# Reading a nanobody interface on an isochorismatase-like domain, mutant by mutant

Target, an isochorismatase-like domain-containing protein from Pseudomonadota (possibly one domain of it): MNTLSDAAECLLLVVDVQQHIAQSIPNKVIKRVVKNTNLLMRAAGILNIPIILTERNPDTLGGTELSILSLIEPKNIFSKTHFSACKNKAIANAIDTAKRSQIVLTGTEAHVSILQTATDLLLRGYTVFVVEDSICARTLENYQNALSRLSRSGAIMTCAESVIFEWVEDSENSKFRKVQSLLN
Starting design, a nanobody (VHH): QVQLVESGGGSVQAGGSLRLSCAASGQTGPIDFAGWFRQAPGKEREGVAALFASNGRTYYADSVKGRFTVSLDNAKNTVYLQMNSLKPEDTALYYCAARFPSDSYYDYPPFLAYWGQGTQVTVSA

In silico complex, binder last:
Amino acid sequence: MNTLSDAAECLLLVVDVQQHIAQSIPNKVIKRVVKNTNLLMRAAGILNIPIILTERNPDTLGGTELSILSLIEPKNIFSKTHFSACKNKAIANAIDTAKRSQIVLTGTEAHVSILQTATDLLLRGYTVFVVEDSICARTLENYQNALSRLSRSGAIMTCAESVIFEWVEDSENSKFRKVQSLLN
Amino acid sequence: QVQLVESGGGSVQAGGSLRLSCAASGQTGPIDFAGWFRQAPGKEREGVAALFASNGRTYYADSVKGRFTVSLDNAKNTVYLQMNSLKPEDTALYYCAARFPSDSYYDYPPFLAYWGQGTQVTVSA
């Protein structure tokens, strides 16, 4: 129905941006995802948008990329074993408690945790925005397949810059210059 | 107002140890997040170690895990990085970053770390 993200209705969900997962992804690709995730997290902080961050099996897959850890409070970092974040009770409860109707997804991997999380969120009645330049997979083929499946499943495919401008909405917004400075 | 000052850098032989300190001064609350980052010549800045004060959880880059230890002395508002078994590839400018909680949780300062100017570490073969 509504294809624009709204700062008052969004939650940013950062999925499995972890050191050992990153090692299996081409360096250029993971750097772009980390950069764009950092950008979205900083914009969310400026605009009072809640952030939830997940780690899958962090004892084996490593912790979250250190470059984004200053942007999150530890109470909003959750561990899970399921690919879908929604299958973890604590994560599902945190999402529900935030009282946000729109979920913006970033992270890894597009065809695994992103796909399964987005599918479960759609089934639960959320509007789901998948940020194409803030998700990735080990191979281009898996990434492209995931984008096709996500779009056909009813997710809104978008990019980081579009989300940020939709959140600001108005160039006369008092926070626009701070948010714009993040875009370089 | 808030200043982070790193110290403890210098030159050391491979296999040696150094301890970096990062002292926070100015009108601050207690540190709730602390991190160490480094940038070698010609390379991008990378995360080295991080610590959340509230639950004590630490994060380490794979390249330093087991050799480096991050810690926090809340009484002194000082973050430490103990670096053991140093290697030439650890040569870099080391920065600390710290975040402080505030009543204005949703304003810029509560979610933005303050950064120091860096201290040089040089490890010779």

Both chains are numbered sequentially as shown, so don't expect antibody-scheme numbers. Every structure and binding effect below comes from computation; nothing was measured at the bench.

The target site mixes a greasy patch (L66, L69, L71, I72, P74, I77) with charged residues around it (K31, R42, E55, E73, K75). In the starting design, the binder's F33 in CDR1 packs on L69 and S70, while F52 in CDR2 packs on L69, P74 and I77. Y59 packs on G63, T64, L66 and L69 and hydrogen bonds to E55. R57 forms a salt bridge with E55, and framework E44 forms one with K31. Also in the framework, Y60 and D62 each make a backbone hydrogen bond to Q19, and D62 hydrogen bonds to H20 and Q23 as well. From CDR3, R99 hydrogen bonds to the backbone of S70 and I72, Y105 reaches E73, and Y108 packs on I46 and K178.

Each mutant is built on the incumbent, the best design so far, and compared with it.

## 1. Y105->P

Y105 sits in CDR3, where it hydrogen bonds to the target's E73 and packs against it. This mutation swaps it for proline, which has no hydroxyl and no aromatic ring.

The mutant is predicted to bind worse, so the starting design stays the incumbent. P105 only grazes E73 and K75, although neighboring Y106 now packs on P50. The likely reason is the lost hydrogen bond to E73, which proline's side chain cannot replace.

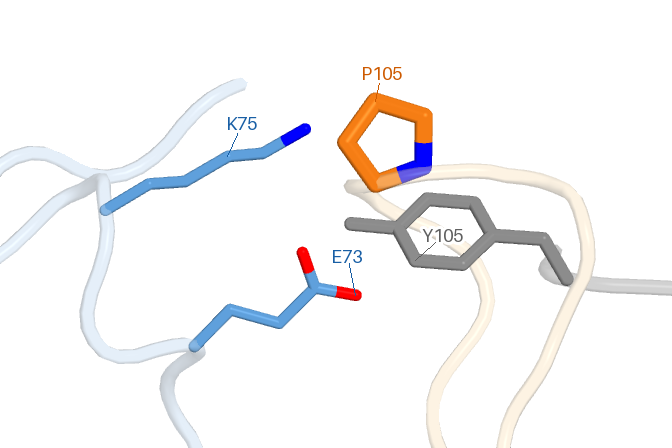
Close-up of Y105->P near target residues E73 and K75, with the old side chain in gray, the new one in orange, the target's residues in blue, and the old binder laid onto the new pose. Here and below, any dashes link polar atoms that lie close in one sampled model; some don't hold up in repeat predictions, and the text doesn't count them.

## 2. F52->L with N55->D

Both mutations are in CDR2. F52 packs on L69, P74 and I77 of the target; N55 makes only slight contact with P74. Leucine keeps position 52 greasy but removes the ring, and aspartate puts a negative charge at 55.

This pair is predicted to be strongly deleterious, and the incumbent is unchanged. The model no longer settles on a trustworthy pose, so there are no new contacts to interpret. Losing the broad aromatic surface of F52 may contribute, but the two mutations aren't separated here.

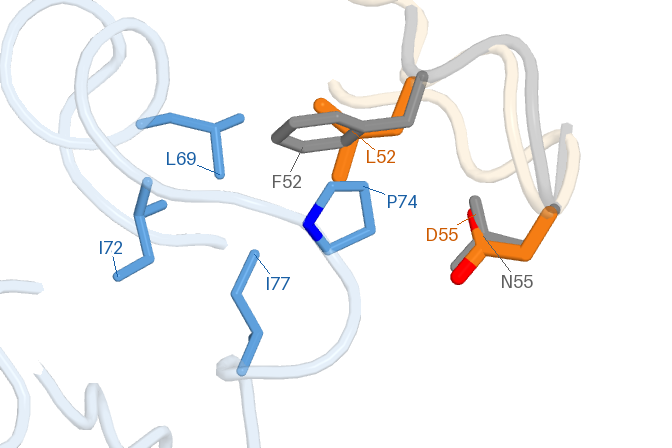
Close-up of F52->L and N55->D near target residues L69, I72, P74 and I77.

## 3. N55->L

Here position 55 changes alone. In the incumbent, N55 lightly touches P74, and leucine offers a greasy side chain to that proline.

Predicted binding is sharply reduced, and the incumbent stays. Again the modelled pose is too uncertain to read contacts from. Nothing in N55's slight contact explains so large a drop, so the cause is best left open.

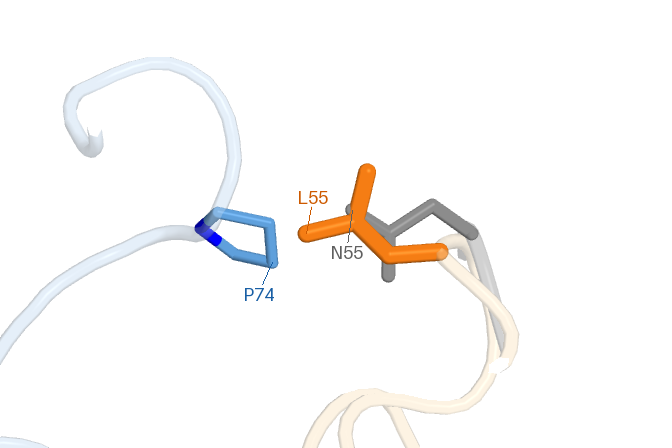
Close-up of N55->L near target residue P74.

## 4. A113->G

A113 lies near the end of CDR3 and just touches the target's S70. Glycine removes its one methyl group.

The mutation is predicted to be neutral, and the incumbent is kept. G113 has no lasting contact with the target. Since the alanine contributed only a light touch, there was probably little to lose.

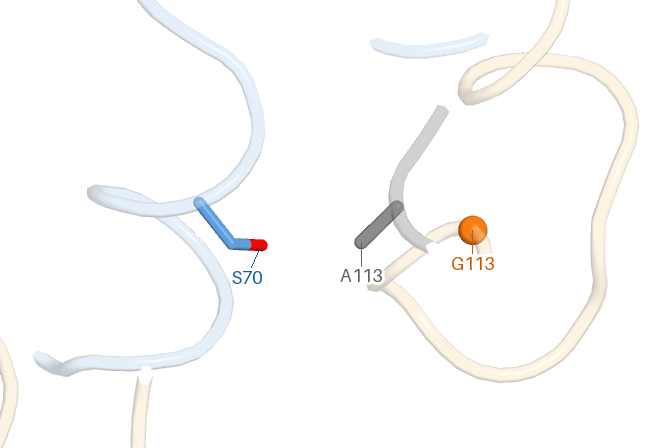
Close-up of A113->G near target residue S70.

## 5. D107->Y with P110->A and L112->E

Three CDR3 positions change together. D107 and P110 have no steady contact with the target, and L112 only brushes R42. The mutations bring in an aromatic residue, a small one and a negatively charged one.

This mutant outperforms the incumbent in silico and replaces it. The new contacts are modest: A110 lightly touches G45 and I46, while Y107 and E112 show no steady contact. The contacts therefore don't explain the gain, and none of the three mutations can claim it alone.

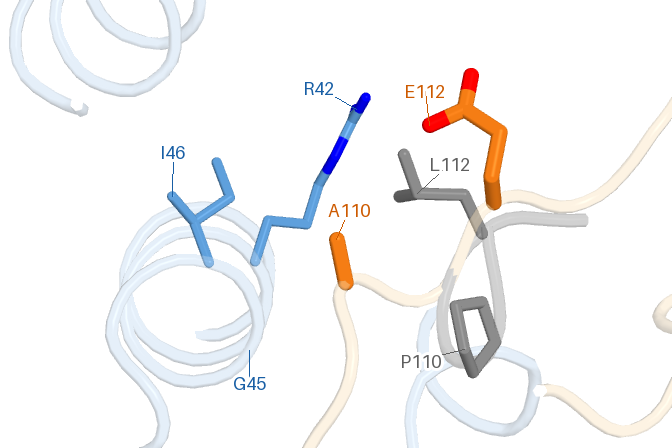
Close-up of L112->E and P110->A near target residues R42, G45 and I46.

## 6. Y106->F with A110->G

Working from the new incumbent, this mutant removes the hydroxyl of Y106, which grazes N48, and the methyl of A110, which lightly touches G45 and I46.

Predicted binding is essentially unchanged, so the incumbent stays. F106 now brushes E73 instead, and G110 still touches G45. Both side chains made only slight contacts to begin with, which fits the flat result.

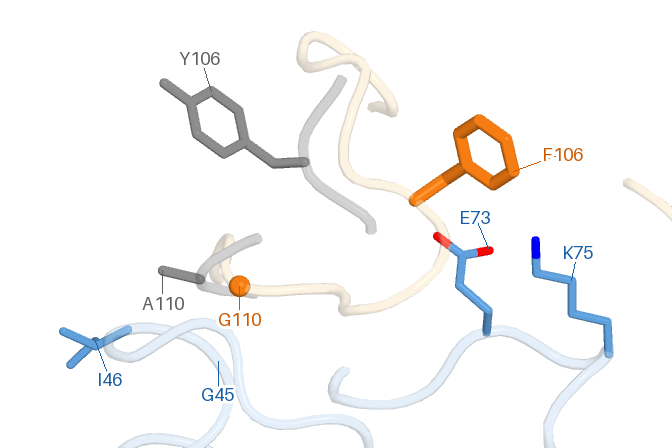
Close-up of Y106->F and A110->G near target residues G45, I46, E73 and K75, with the old binder laid onto the new pose.

## 7. P109->R

P109 is a CDR3 proline that lightly touches G45. Arginine is longer and carries a positive charge.

The modelled interaction gets weaker, and the incumbent holds its place. R109 finds no steady partner on the target. Elsewhere, Y59 stops packing on T64 and D62 loses its backbone hydrogen bond to Q19. A plausible reading is that a large charged side chain without a partner disturbs the fit here.

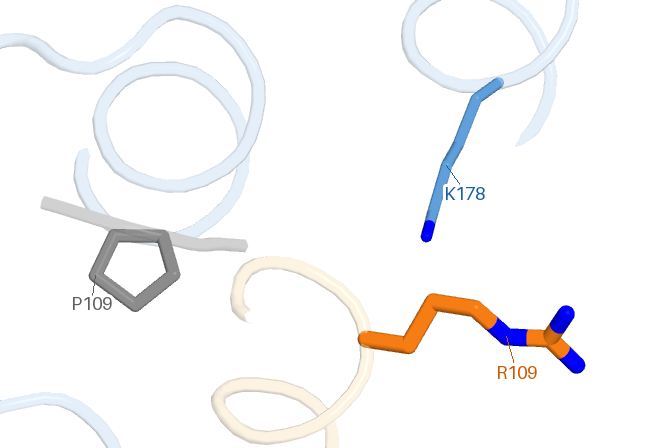
Close-up of P109->R near target residue K178, with the old binder laid onto the new pose.

## 8. A50->W

A50, at the start of CDR2, has slight contact with L66 and L69. Tryptophan puts a very large aromatic side chain in its place.

The mutation is predicted to be strongly deleterious, and the incumbent remains. W50 does pack on L66 and L69, and F33, Y106 and Y108 pick up packing on L66, P50 and E73 respectively. But the whole pose shifts, and Y59 loses its hydrogen bond to E55 and its packing on T64 and L66. The likely problem is size: local greasy contact is gained at the expense of the established arrangement.

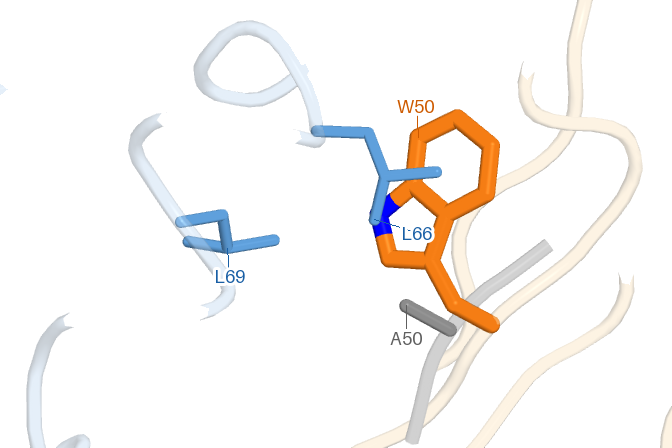
Close-up of A50->W near target residues L66 and L69.

## 9. Y59->F with R99->L and A113->G

Y59 hydrogen bonds to E55 and packs on G63, T64, L66 and L69. R99 hydrogen bonds to the backbone of S70 and I72. A113 just touches S70. Phenylalanine keeps the ring at 59 without its hydroxyl, leucine removes the charge at 99, and glycine trims 113.

This mutant falls far below the incumbent in predicted binding, and the incumbent stays. No dependable pose emerges, so the new contacts are unknown. A113->G was neutral by itself in the starting design, which points suspicion at the other two. Both give up hydrogen-bonding groups, but their shares can't be separated.

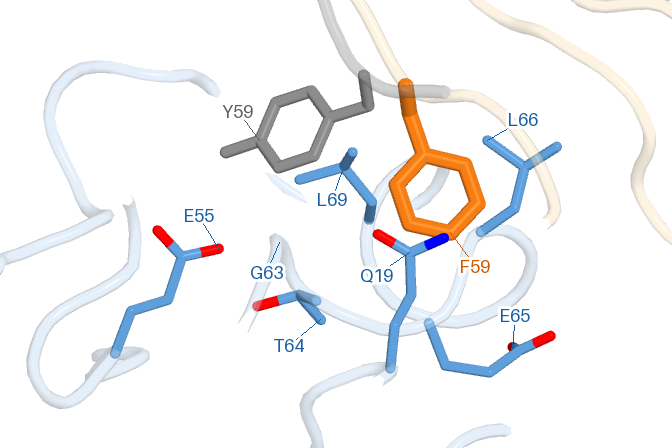
Close-up of Y59->F near target residues Q19, E55, G63, T64, E65, L66 and L69.

## 10. F52->Y with Y108->L

F52 packs on L69, P74 and I77, and tyrosine adds a hydroxyl to that ring. Y108, in CDR3, packs on I49 and P50 in this incumbent; leucine is greasy but not aromatic.

The pair is predicted to bind far worse, and the incumbent is retained. On paper, Y52 looks good: it keeps all three packing partners and hydrogen bonds to the backbone of L69 and I72. F37 also gains packing on S67. Meanwhile L108 moves to E73, and Y59 loses T64. These contacts don't account for such a large drop, a useful warning that more hydrogen bonds need not mean a better prediction.

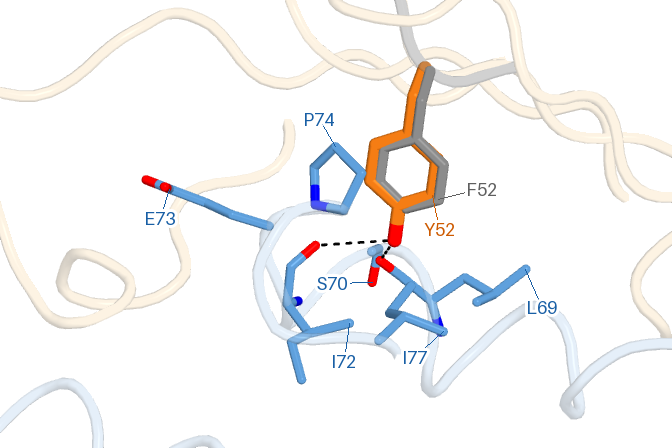
Close-up of F52->Y near target residues L69, S70, I72, E73, P74 and I77.

## 11. F33->N with N55->S

F33 in CDR1 packs on L69 and S70, and asparagine replaces its ring with a small polar group. N55 again makes just a light contact with P74, and serine is smaller still.

The mutant is predicted to be strongly deleterious, leaving the incumbent in place. The model gives no reliable pose. Putting a polar side chain where an aromatic one covered L69 is a likely contributor, though N55->S was not tested separately.

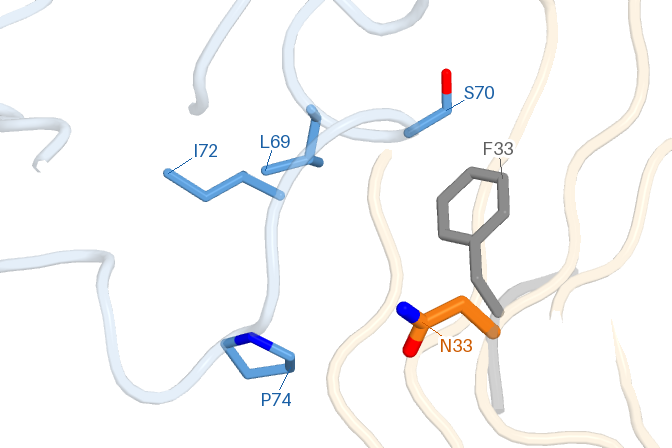
Close-up of F33->N near target residues L69, S70, I72 and P74.

## 12. Y105->P with A113->P

Y105 no longer has a steady target contact in this incumbent, unlike in the starting design. A113 lightly touches S70. Both become proline.

The pair is predicted to be beneficial and becomes the new incumbent. P113 packs on S70, and P105 brushes K75. F37 now packs on S67, D62 on Q19 and P109 on G45, while Y59 loses its hydrogen bond to E55 and its packing on T64. The firmer contact at 113 may help, but A113->P was never tried alone. Y105->P was deleterious in the starting design, where the tyrosine still held E73, so context seems to matter.

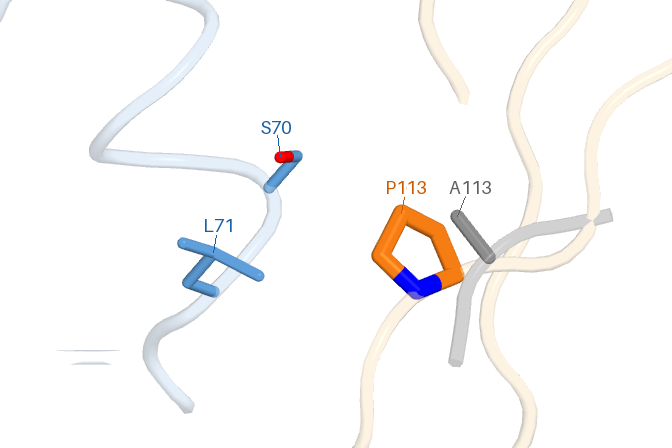
Close-up of A113->P near target residues S70 and L71.

## 13. F111->R

F111 is a CDR3 residue that only grazes S70. Arginine replaces the ring with a long, positively charged side chain.

Predicted binding is improved, and this mutant takes over as the incumbent. R111 forms a salt bridge with E73 and a backbone-to-backbone hydrogen bond with L71. Y108 loses its packing on N48, and A110 loses I72. With a single mutation the credit is clear, and the likely reason is opposite charges meeting at E73.

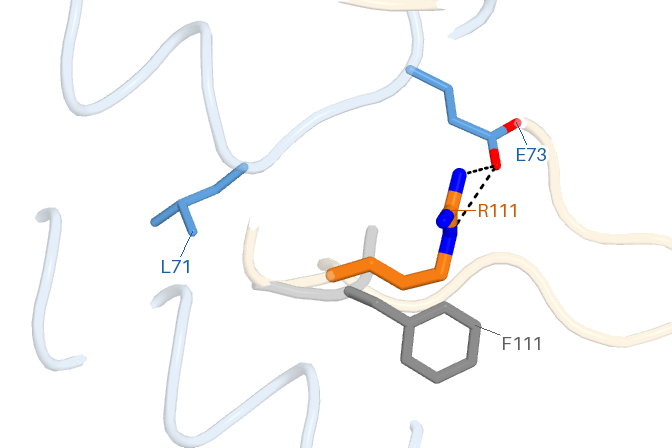
Close-up of F111->R near target residues L71 and E73.

## 14. N55->L with S102->P

N55->L returns on the new incumbent, where N55 still touches P74 lightly. It comes with S102->P in CDR3, where the serine grazes E73.

The pair is predicted to be about neutral, so the incumbent stays. L55 packs on P74, and P102 keeps the light touch on E73. R99 adds a salt bridge with E73, and P109 packs on N48 and I49. Those extra contacts bring no predicted gain. N55->L alone was strongly deleterious in the starting design, so its effect appears to depend on the surrounding sequence.

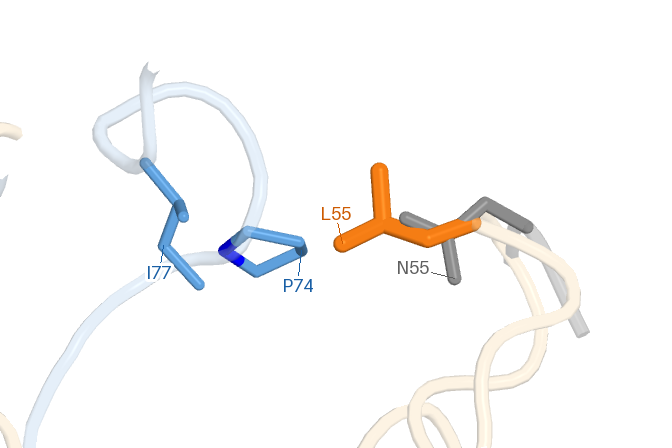
Close-up of N55->L near target residues P74 and I77.

## 15. Y107->K with A110->G and P113->A

In this incumbent Y107 packs on N48, A110 on M41 and L71, and P113 on S70. The mutations replace them with a charged residue, a bare glycine and a smaller alanine.

This mutant underperforms the incumbent in silico, and the incumbent is kept. K107 has no steady contact, G110 only touches G45, and A113 only touches S70. R111 also loses both its salt bridge with E73 and its backbone hydrogen bond with L71. Y59 recovers E55 and T64, and Y106 packs on N48, without making up the difference. Less packing surface is a reasonable explanation, shared among three mutations.

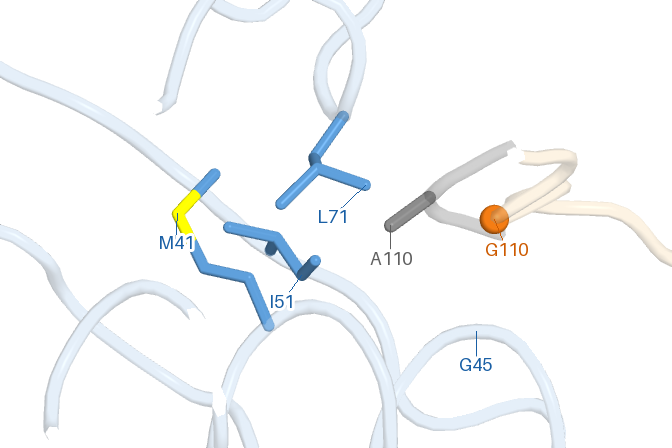
Close-up of A110->G near target residues M41, G45, I51 and L71.

## 16. E112->D

E112 now packs on R42 and forms a salt bridge with it. Aspartate has the same charge on a shorter side chain.

The change is predicted to be neutral, and the incumbent remains. D112 keeps the salt bridge but loses the packing. Retaining the negative charge opposite R42 probably matters more than the length.

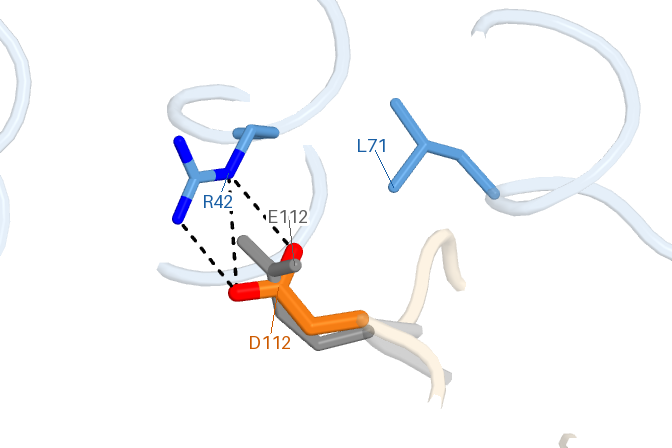
Close-up of E112->D near target residues R42 and L71.

## 17. N55->L with Y108->T

N55 lightly touches P74, and Y108 packs on K75. Leucine goes in at 55, and small, polar threonine at 108.

The pair is predicted to bind worse, and the incumbent stands. L55 packs on P74 and P109 on N48, but T108 just brushes N48, and D62 loses its backbone hydrogen bond to Q19. The lost aromatic surface at 108 is a likely factor, though Y108->T was not isolated.

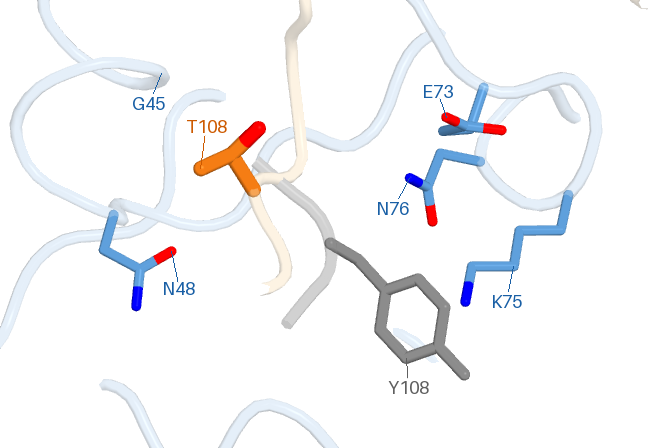
Close-up of Y108->T near target residues G45, N48, E73, K75 and N76.

## The final design

The best design is the mutant from trial 13, carrying Y105->P, D107->Y, P110->A, F111->R, L112->E and A113->P. It is predicted to bind far better than the starting design, and its modelled interface is confident.

Final design: QVQLVESGGGSVQAGGSLRLSCAASGQTGPIDFAGWFRQAPGKEREGVAALFASNGRTYYADSVKGRFTVSLDNAKNTVYLQMNSLKPEDTALYYCAARFPSDSPYYYPAREPYWGQGTQVTVSA

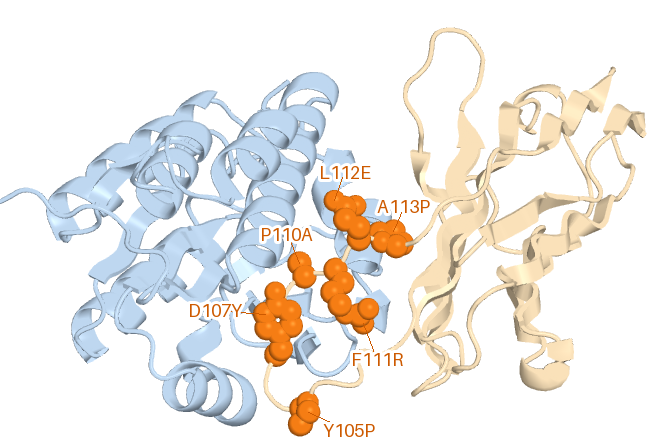
The whole final complex, with the target in pale blue, the binder in pale orange, and side chains that differ from the start shown as orange spheres.

## What this target wants from a binder

The predictions favor an aromatic base on the greasy patch: F33 over L69 and S70, F52 over L69, P74 and I77, and Y59 over G63, L66 and L69. Every mutant that altered one of these lost heavily, though always alongside other mutations. Even adding a hydroxyl at 52 came with a large loss. Position 50 should stay small, since tryptophan there shifted the pose.

Around that base, polar contacts suit the charged and exposed parts of the target. R99 reaches the backbone of S70 and I72, and D62 engages Q19, H20 and Q23. R57 pairs with E55 but was never varied. The clearest single lesson is at position 111, where a positive charge facing E73 is favored. At 112, a negative charge facing R42 looks suitable, and glutamate or aspartate serves about equally.

For the rest of CDR3, the predictions lean toward an aromatic residue at 108, tyrosine at 107, and proline at 113, all with the doubt that comes from combined mutations. Position 110 tolerated glycine early on, but alanine packs better in the final design. Avoid arginine at 109, and treat 55 and 105 as dependent on context: the same mutation there fared differently as the surrounding loop changed.